The target is a DUF3757 domain-containing protein from Pseudomonas.

Target sequence: MTMEIKKVSAGIIAMLAVVGNAYATTMTCPAVASISQTKEGSGYAYVASAPDAKRWVGENPMAADDDLKKVHFKMASIQKEFVACDYEGKDDAAVRMSLKVMAKPVGKAWTGSICKNVSESVCTFE

Starting nanobody, numbered sequentially along the chain: DVQLVESGGGLVQPGGSLRLSCAASESIFDIQAIAWYRQGPGEQRELVAVIISPSKTKYADSVKGRFTISRDNAKNMVYLLMSNLRPEDTAVYYCNRSVNGPWGQGTQVTVSS

A model of the two together, with the target as the first chain:
């Protein structure tokens, strides 16, 4: 009869603390289909989900009801404390979404802090 | 919280020019659109011009071709250059980053012969 050992402690090994200190989430601008709009004043406000319970936000006081149906992704821009995403289309439709985050460009599609592309999925950052 | 302060209004004759300034308490080109509105005597406030970063601009039909909205990133300023002014342009002018107040004091523009 050997011993008791223990059973265990099973929960202990679950070291949990995933210290994500060096782990960065790769992100892109929101797809147009993921952007929601709300009427505000003479225009619209825009929201989309972002990682870590953050949200992309935008507002255009001259926006029309159907601007989201007309725009397509045009470019991403990284500034000191935010990322901006620009969408443009016919009839002067334009949406800008921003996220307050310190980010770095990822991948070859960037020229400095600007990434112009037809697809937001190409303009990655972390 | 960004605060915006309007200035540069005054009295000018018809056909004259004036540049209004909108000074921000912190960076404005990293957020959203900034717009100029105006409210004439006995009138409702109306949208005049909007600049949507990086450089997209839109104007009310009544001022298109005469007014130019612009920004100076180094100074955190947005401007409204008004040319060929008419008596109908007489109003208090406001800048705002939102379609919902709060509104500042505005700056009075009076076009009178």
């Amino acid at each position: 009869m050997t011993m008791e050992i223990k059973k265990v402690s099973a929960g202990i090994i679950a070291m949990l603390a995933v210290v994500g200190n060096a782990y960065a989430t790769t992100m892109t601008c929101p797809a147009v289909a993921s952007i929601s709009q709300t009427k505000e004043g003479s225009g619209y406000a825009y929201v989309a989900s972002a990682p870590d319970a953050k949200r992309w936000v935008g507002e255009n006081p001259m926006a029309a009801d159907d601007d989201l149906k007309k725009v397509h992704f045009k470019m991403a821009s990284i500034q000191k404390e935010f990322v901006a995403c620009d969408y443009e289309g016919k009839d002067d439709a334009a949406v800008r979404m921003s996220l307050k985050v310190m980010a770095k460009p990822v991948g070859k599609a960037w020229t400095g802090s600007i990434c112009k592309n037809v697809s937001e999925s190409v303009c990655t950052f972390e | 919280d960004v605060q915006l302060v309007e200035s540069g209004g005054g009295l000018v004759q018809p056909g004259g020019s004036l540049r209004l300034s909108c000074a921000a308490s912190e960076s404005i080109f990293d957020i959203q659109a900034i717009a100029w509105y105006r409210q004439g005597p006995g009138e409702q406030r109306e949208l005049v011009a909007v600049i949507i970063s990086p450089s997209k601009t839109k104007y009310a039909d009544s001022v298109k071709g005469r007014f130019t909205i612009s920004r100076d990133n180094a100074k955190n300023m947005v401007y409204l250059l008004m040319s060929n002014l008419r008596p109908e342009d007489t109003a208090v002018y406001y800048c705002n980053r939102s379609v919902n107040g709060p509104w500042g004091q505005g700056t009075q523009v009076t076009v009178s012969s």

All structures and binding outcomes here are computed, not measured.

## Design 1: S53N

In the binder's CDR2, S53 lies against target R96 and hydrogen-bonds to it. What happens with asparagine, a longer polar side chain?

Prediction: Computed binding is essentially unchanged, so the starting nanobody remains the reference, the best design so far. The mutant cannot be placed reliably on the target, which leaves the asparagine's contacts unknown.

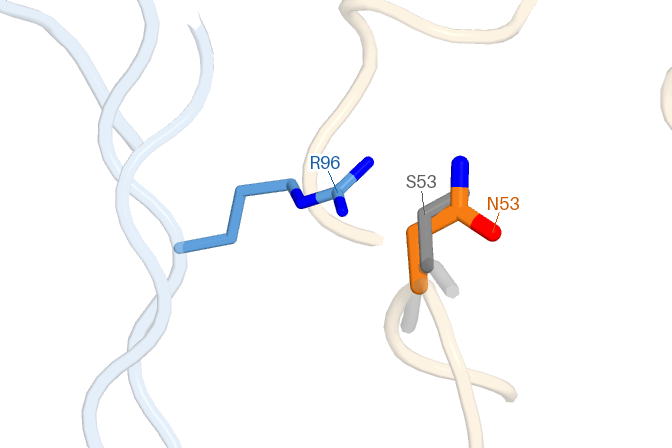
S53N beside target R96, with the old side chain in gray, the new one in orange and the target in blue. Each close-up shows one of several predicted models, with close polar atoms joined by dashes; the text goes by what most predictions agree on, which may be fewer bonds.

## Design 2: I52V/N100L

Binder I52 in CDR2 rests on target N60, while N100 in CDR3 only grazes target E40 and G41. Does it help to trim the first and make the second hydrophobic?

Prediction: The calculation has no clear preference, and the reference stays. The modelled pose is too uncertain to say what either new side chain does.

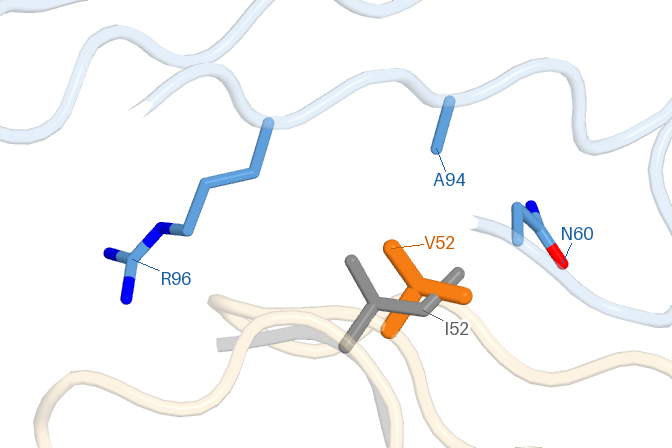
I52V with target N60, A94 and R96.

## Design 3: V99P

V99 in the binder's CDR3 sits against target E40 and P61. What does proline, which restricts the backbone, do here?

Prediction: Binding is computed to be about the same, and the proline is not kept. Again no dependable pose emerges to interpret.

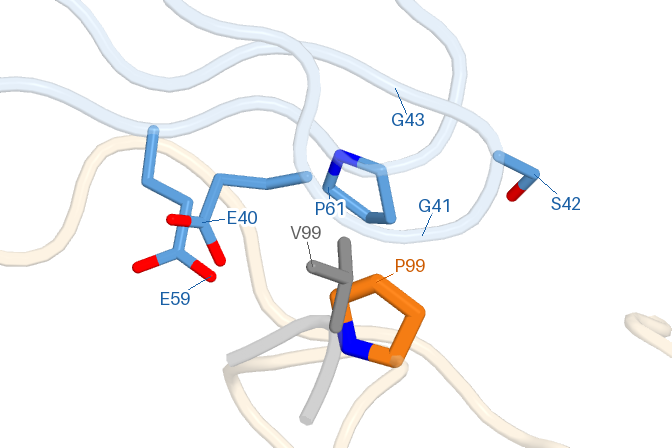
V99P with target E40, G41, S42, G43, E59 and P61.

## Design 4: F29K/N100P

The backbone of binder F29, in CDR1, hydrogen-bonds to target R96, and binder N100 brushes target E40 and G41. How do lysine at 29 and proline at 100 fare together?

Prediction: The pair is disfavored by the calculation and dropped. With no trustworthy pose and neither mutation tried alone, the cause remains open.

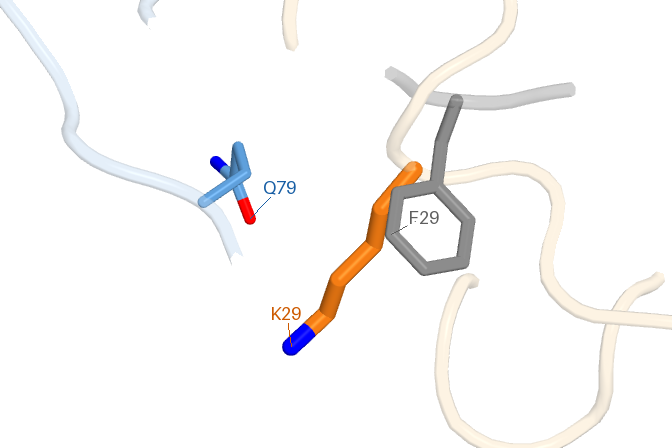
F29K with target Q79.

## Design 5: I31G

I31 in the binder's CDR1 makes only glancing contact with target R96 and S98. What follows from removing its side chain altogether?

Prediction: Computed binding is greatly improved, and this design becomes the reference. The G31 backbone hydrogen-bonds to target R96. Meanwhile binder S53 stops packing against R96, and binder K58 loses its hydrogen bond to the target M62 backbone. The branched isoleucine may have hindered the loop from bringing its main chain up to the target.

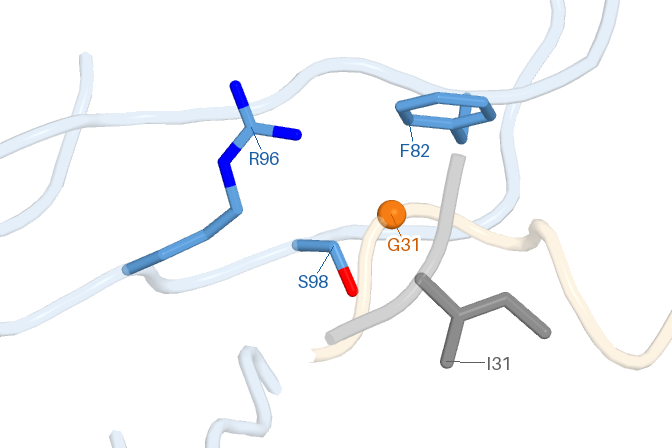
I31G with target F82, R96 and S98.

## Design 6: Y59G

Binder Y59 in CDR2 just reaches target M62. Does losing its aromatic ring matter?

Prediction: Modelled binding is effectively unchanged, and the reference keeps its tyrosine. Glycine has the same marginal contact with target M62, suggesting that the ring adds little to the interface.

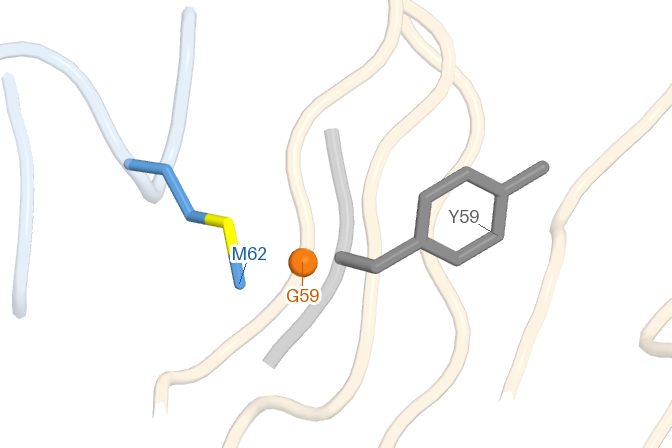
Y59G with target M62.

## Design 7: D30G/K58R

Binder D30 in CDR1 hydrogen-bonds through its backbone to target S98. K58 in CDR2 lies along target M62 and D92 and bonds to the D92 backbone. What do glycine and arginine make of these sites?

Prediction: The combination is computed to be favorable and becomes the reference. G30 preserves the backbone bond. R58 still leans on target M62, hydrogen-bonds to the backbones of M62, D91 and D92, and forms a salt bridge with D67. Nearby, binder I52 gains contact with target V95, and binder S53 meets target D86 and bonds to E88, although binder K56 loses its salt bridge to target D92. Arginine's broad guanidinium group probably suits this cluster of oxygen atoms, but the two mutations' contributions cannot be separated.

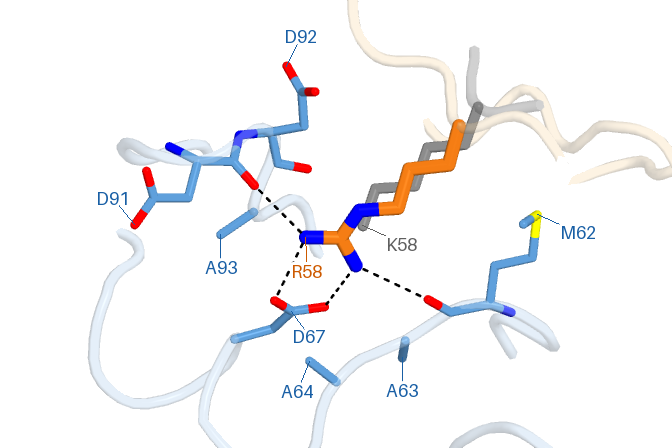
K58R with target M62, A63, A64, D67, D91, D92 and A93.

## Design 8: T57D/R58Y

In the binder's CDR2, T57 has no consistent partner, while R58 ties together target M62, D67, D91 and D92. How does an acid followed by an aromatic ring compare?

Prediction: Computed binding is reduced, so the reference stands. D57 stays out of steady contact. Y58 retains packing with target M62 and the bond to the D92 backbone, but loses the salt bridge and the other backbone bonds. Binder V50 and I52 also shed some packing, though K56 regains its bridge to target D92. Losing a cation and adding an acid near an acidic patch plausibly explains the decline.

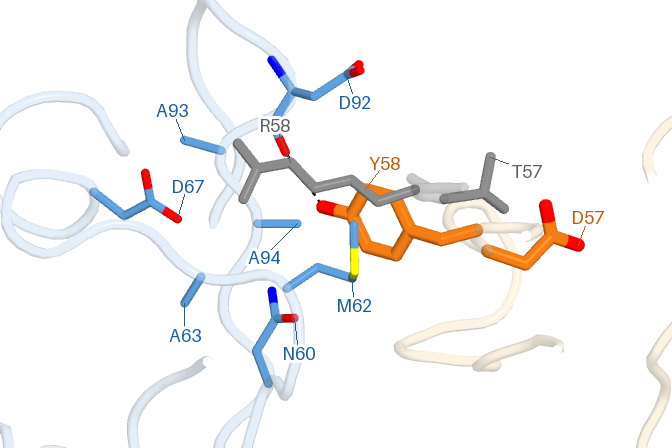
T57D/R58Y with target N60, M62, A63, D67, D92, A93 and A94.

## Design 9: A35M

Binder A35, at the end of CDR1, scarcely reaches target P61. What is the effect of a long, hydrophobic methionine?

Prediction: The calculation strongly disfavors it, and alanine stays. M35 does pack against target P61, so the contacts do not explain the loss. One possibility is that the extra bulk crowds neighboring binder residues.

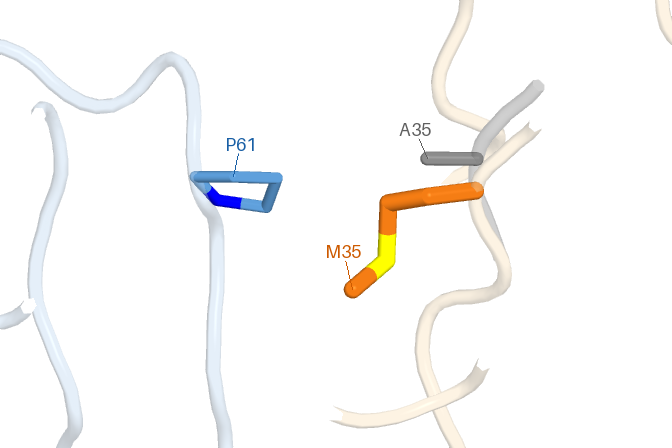
A35M with target P61.

## Design 10: I52F/S98H

Binder I52 now rests against target A94 and V95, and the binder's own S98, in CDR3, hydrogen-bonds to target E59. What happens when both positions carry rings?

Prediction: Modelled binding is sharply reduced, and neither mutation is kept. F52 contacts target N60 and A94 and makes a backbone bond to R96, but leaves V95. H98 keeps the bond to target E59, which binder V99 now also engages, while binder S55 loses its bond to target E88. The larger residues may shift CDR2 out of position, at a cost the added contacts do not repay.

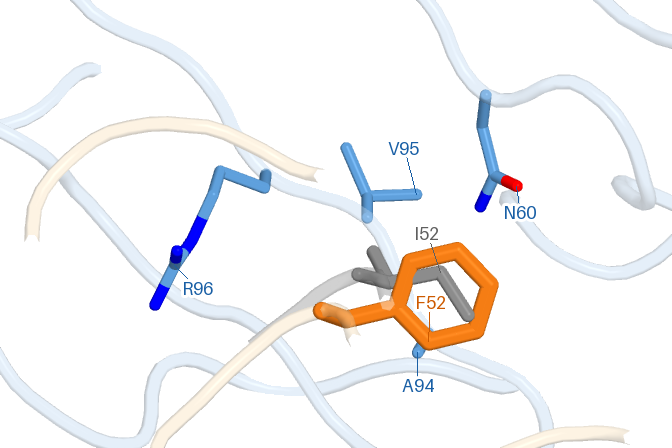
I52F with target N60, A94, V95 and R96.

## Design 11: Q32G

Q32 in the binder's CDR1 hydrogen-bonds to target S98. What comes of exchanging it for a third consecutive glycine?

Prediction: Glycine is favored by the calculation, giving a new reference. G32 only skims target R96 and S98, so no new contact accounts for the gain. Greater backbone freedom may let the loop settle with less strain.

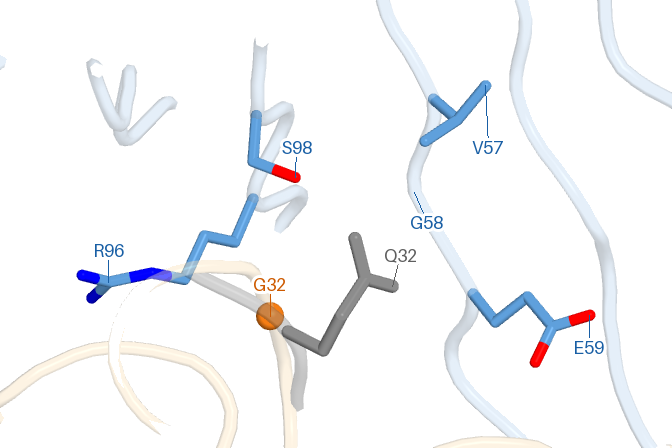
Q32G with target V57, G58, E59, R96 and S98.

## Design 12: P54A/V99E

Binder P54 in CDR2 lightly touches target M75, D86 and R96, and V99 in CDR3 by now has no persistent contact. Do alanine and glutamate make a difference?

Prediction: Computed binding is improved, and both mutations join the reference. The A54 backbone hydrogen-bonds to target D86, whereas E99 merely grazes target P61. Alanine has the backbone NH that proline lacks, which offers a likely explanation, though P54A is not tested alone.

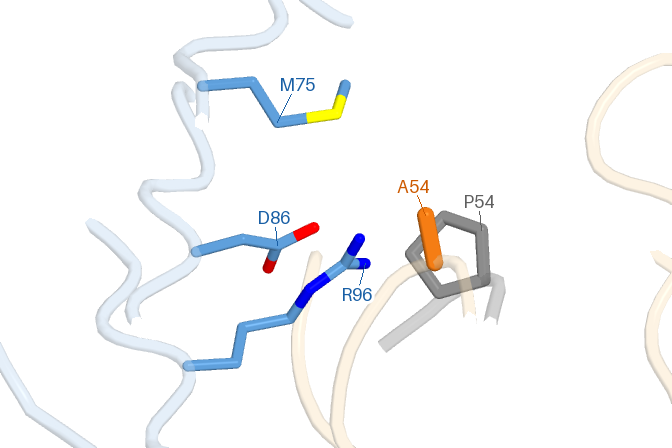
P54A with target M75, D86 and R96.

## Design 13: A54R

Binder A54 bonds through its main chain to the acidic target D86. How does a positively charged arginine do in its place?

Prediction: The change is computed to be unfavorable, and alanine remains. R54 lies against target M75, with no salt bridge to D86, and the backbone bond disappears. Binder E99 gains packing with target P61, but E26 in CDR1 parts from target E81 and F82. The long side chain seems to disturb how the binder sits.

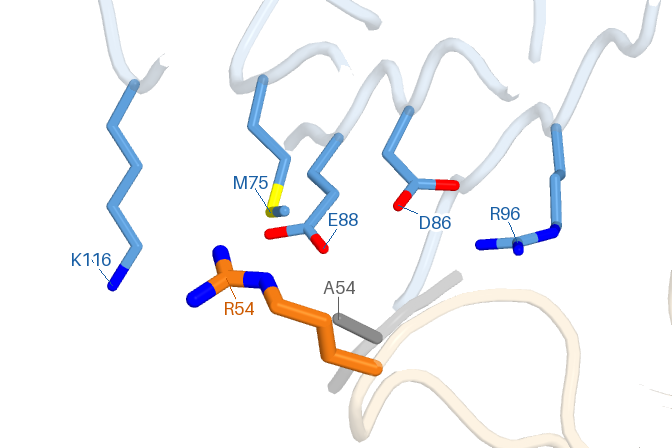
A54R with target M75, D86, E88, R96 and K116.

## Design 14: S53Q/S55L

In the binder's CDR2, S53 and S55 both hydrogen-bond to target E88, and S53 nestles against D86 and E88. What if they become glutamine and leucine?

Prediction: Modelled binding is greatly reduced, so the serines stay. Q53 touches target D86, L55 finds no regular partner, and neither bonds to E88. In CDR1, G31 loses its bond to target R96, and E26 loses its hold on target E81 and F82. Short hydroxyl side chains probably fit the E88 carboxylate in a way this larger pair cannot.

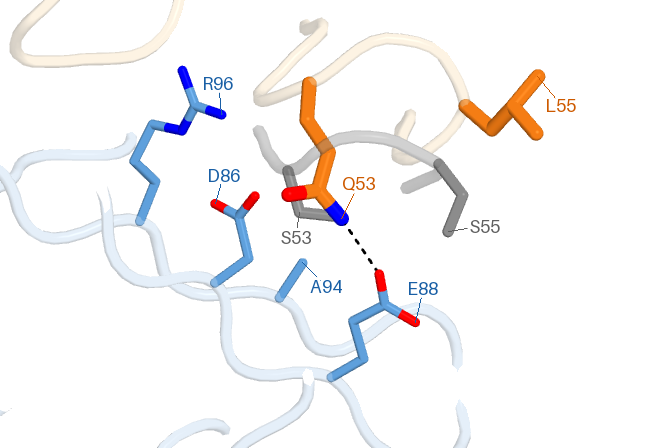
S53Q/S55L with target D86, E88, A94 and R96.

## Design 15: G31S/R58L

Binder G31 makes a backbone bond to target R96, while R58 pairs with target D67 and bonds to the M62 and D91 backbones. How do serine at 31 and leucine at 58 compare?

Prediction: This pair is strongly disfavored by the calculation and is discarded. S31 contacts target F82, and binder positions 30 and 31 swap backbone partners, now bonding to target R96 and S98 respectively. Binder E26 loses its E81 bond and F82 packing. L58 still touches target M62 and D92 but makes none of arginine's polar contacts, while binder K56 bridges to D92. The missing arginine network is the likelier cause, although serine may contribute.

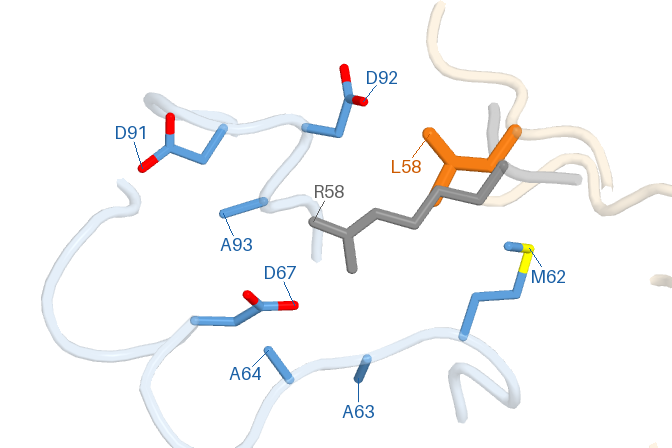
R58L with target M62, A63, A64, D67, D91, D92 and A93.

## Design 16: G31Y

Binder G31 holds target R96 using only its main chain. What happens when a large tyrosine takes over?

Prediction: Computed binding is roughly unchanged, and the reference keeps glycine. Y31 lies against target V57, F82, S98 and K100, with a backbone bond to S98. Binder G30 picks up target R96, and binder E99 engages target S42 and P61, but E26 leaves target E81 and F82. Gains and losses appear to cancel, so small size is probably not essential here.

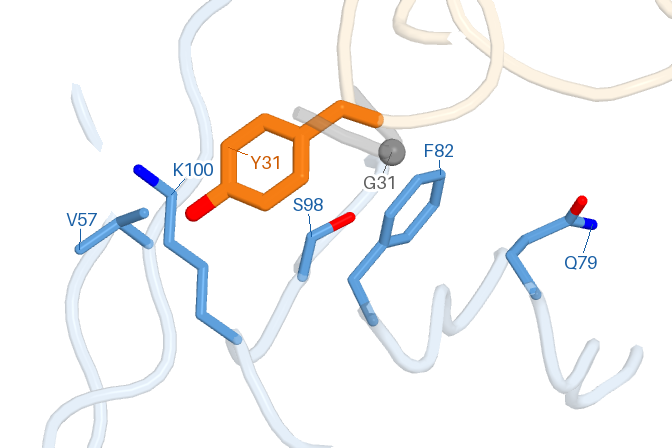
G31Y with target V57, Q79, F82, S98 and K100.

## Design 17: G32D

Binder G32 sits at the fringe of target R96 and S98. What does an aspartate do near that arginine?

Prediction: Aspartate is computed to be unfavorable and is not retained. D32 forms no lasting target contact. Binder G30 gains a backbone bond to target R96, while E26 again leaves target E81 and F82. As with glutamine, a side chain here may restrict the loop's shape.

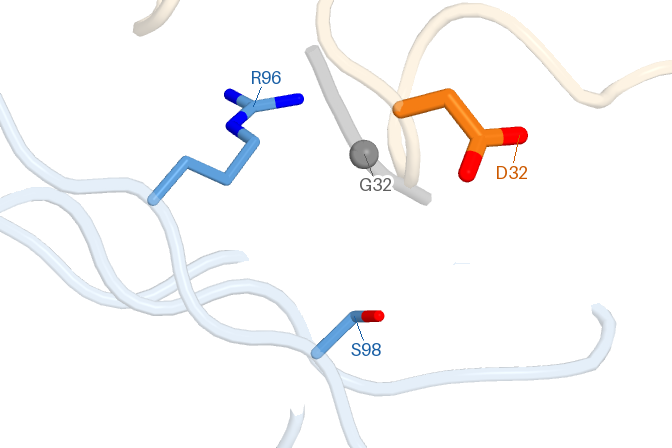
G32D with target R96 and S98.

## What the predictions favor

The best design overall is design 12, carrying D30G/I31G/Q32G/P54A/K58R/V99E. Its predicted binding is greatly improved over the start, and its interface is modelled with confidence.

Final sequence: DVQLVESGGGLVQPGGSLRLSCAASESIFGGGAIAWYRQGPGEQRELVAVIISASKTRYADSVKGRFTISRDNAKNMVYLLMSNLRPEDTAVYYCNRSENGPWGQGTQVTVSS

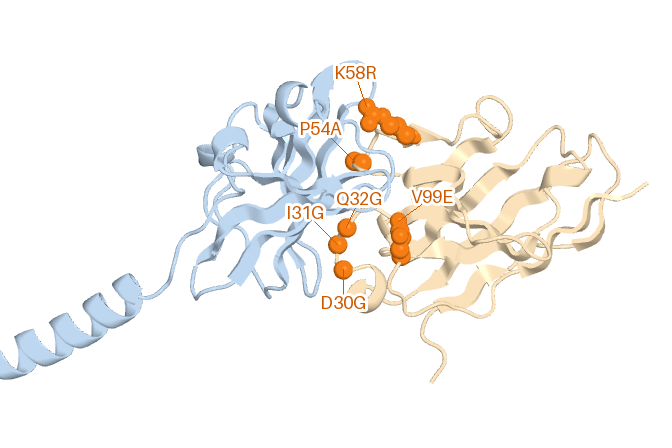
The final complex, with the target in pale blue, the binder in pale orange and side chains that differ from the start as orange spheres.

In the binder's CDR1, the predictions favor a loop that offers its backbone to target R96 and S98. Glycines at 30 to 32 serve well, with tyrosine tolerated at 31. Binder E26 adds contacts with target K80, E81 and F82.

In CDR2, they favor small residues facing target D86 and E88: hydroxyls at 53 and 55, and alanine with its free backbone NH at 54. Position 58 does best in designs with arginine, which reaches target D67 and the M62 and D91 backbones. The aliphatic binder residues L47 and V50 cover target M62, with L47 also on P61, and I52 fits against target N60, A94 and V95.

The calculations argue against methionine at binder position 35, arginine at 54 and aspartate at 32. They also disfavor the paired mutations that enlarge I52, replace S53 and S55, or remove R58. Throughout, added side-chain contact is no guarantee of better predicted binding to this target.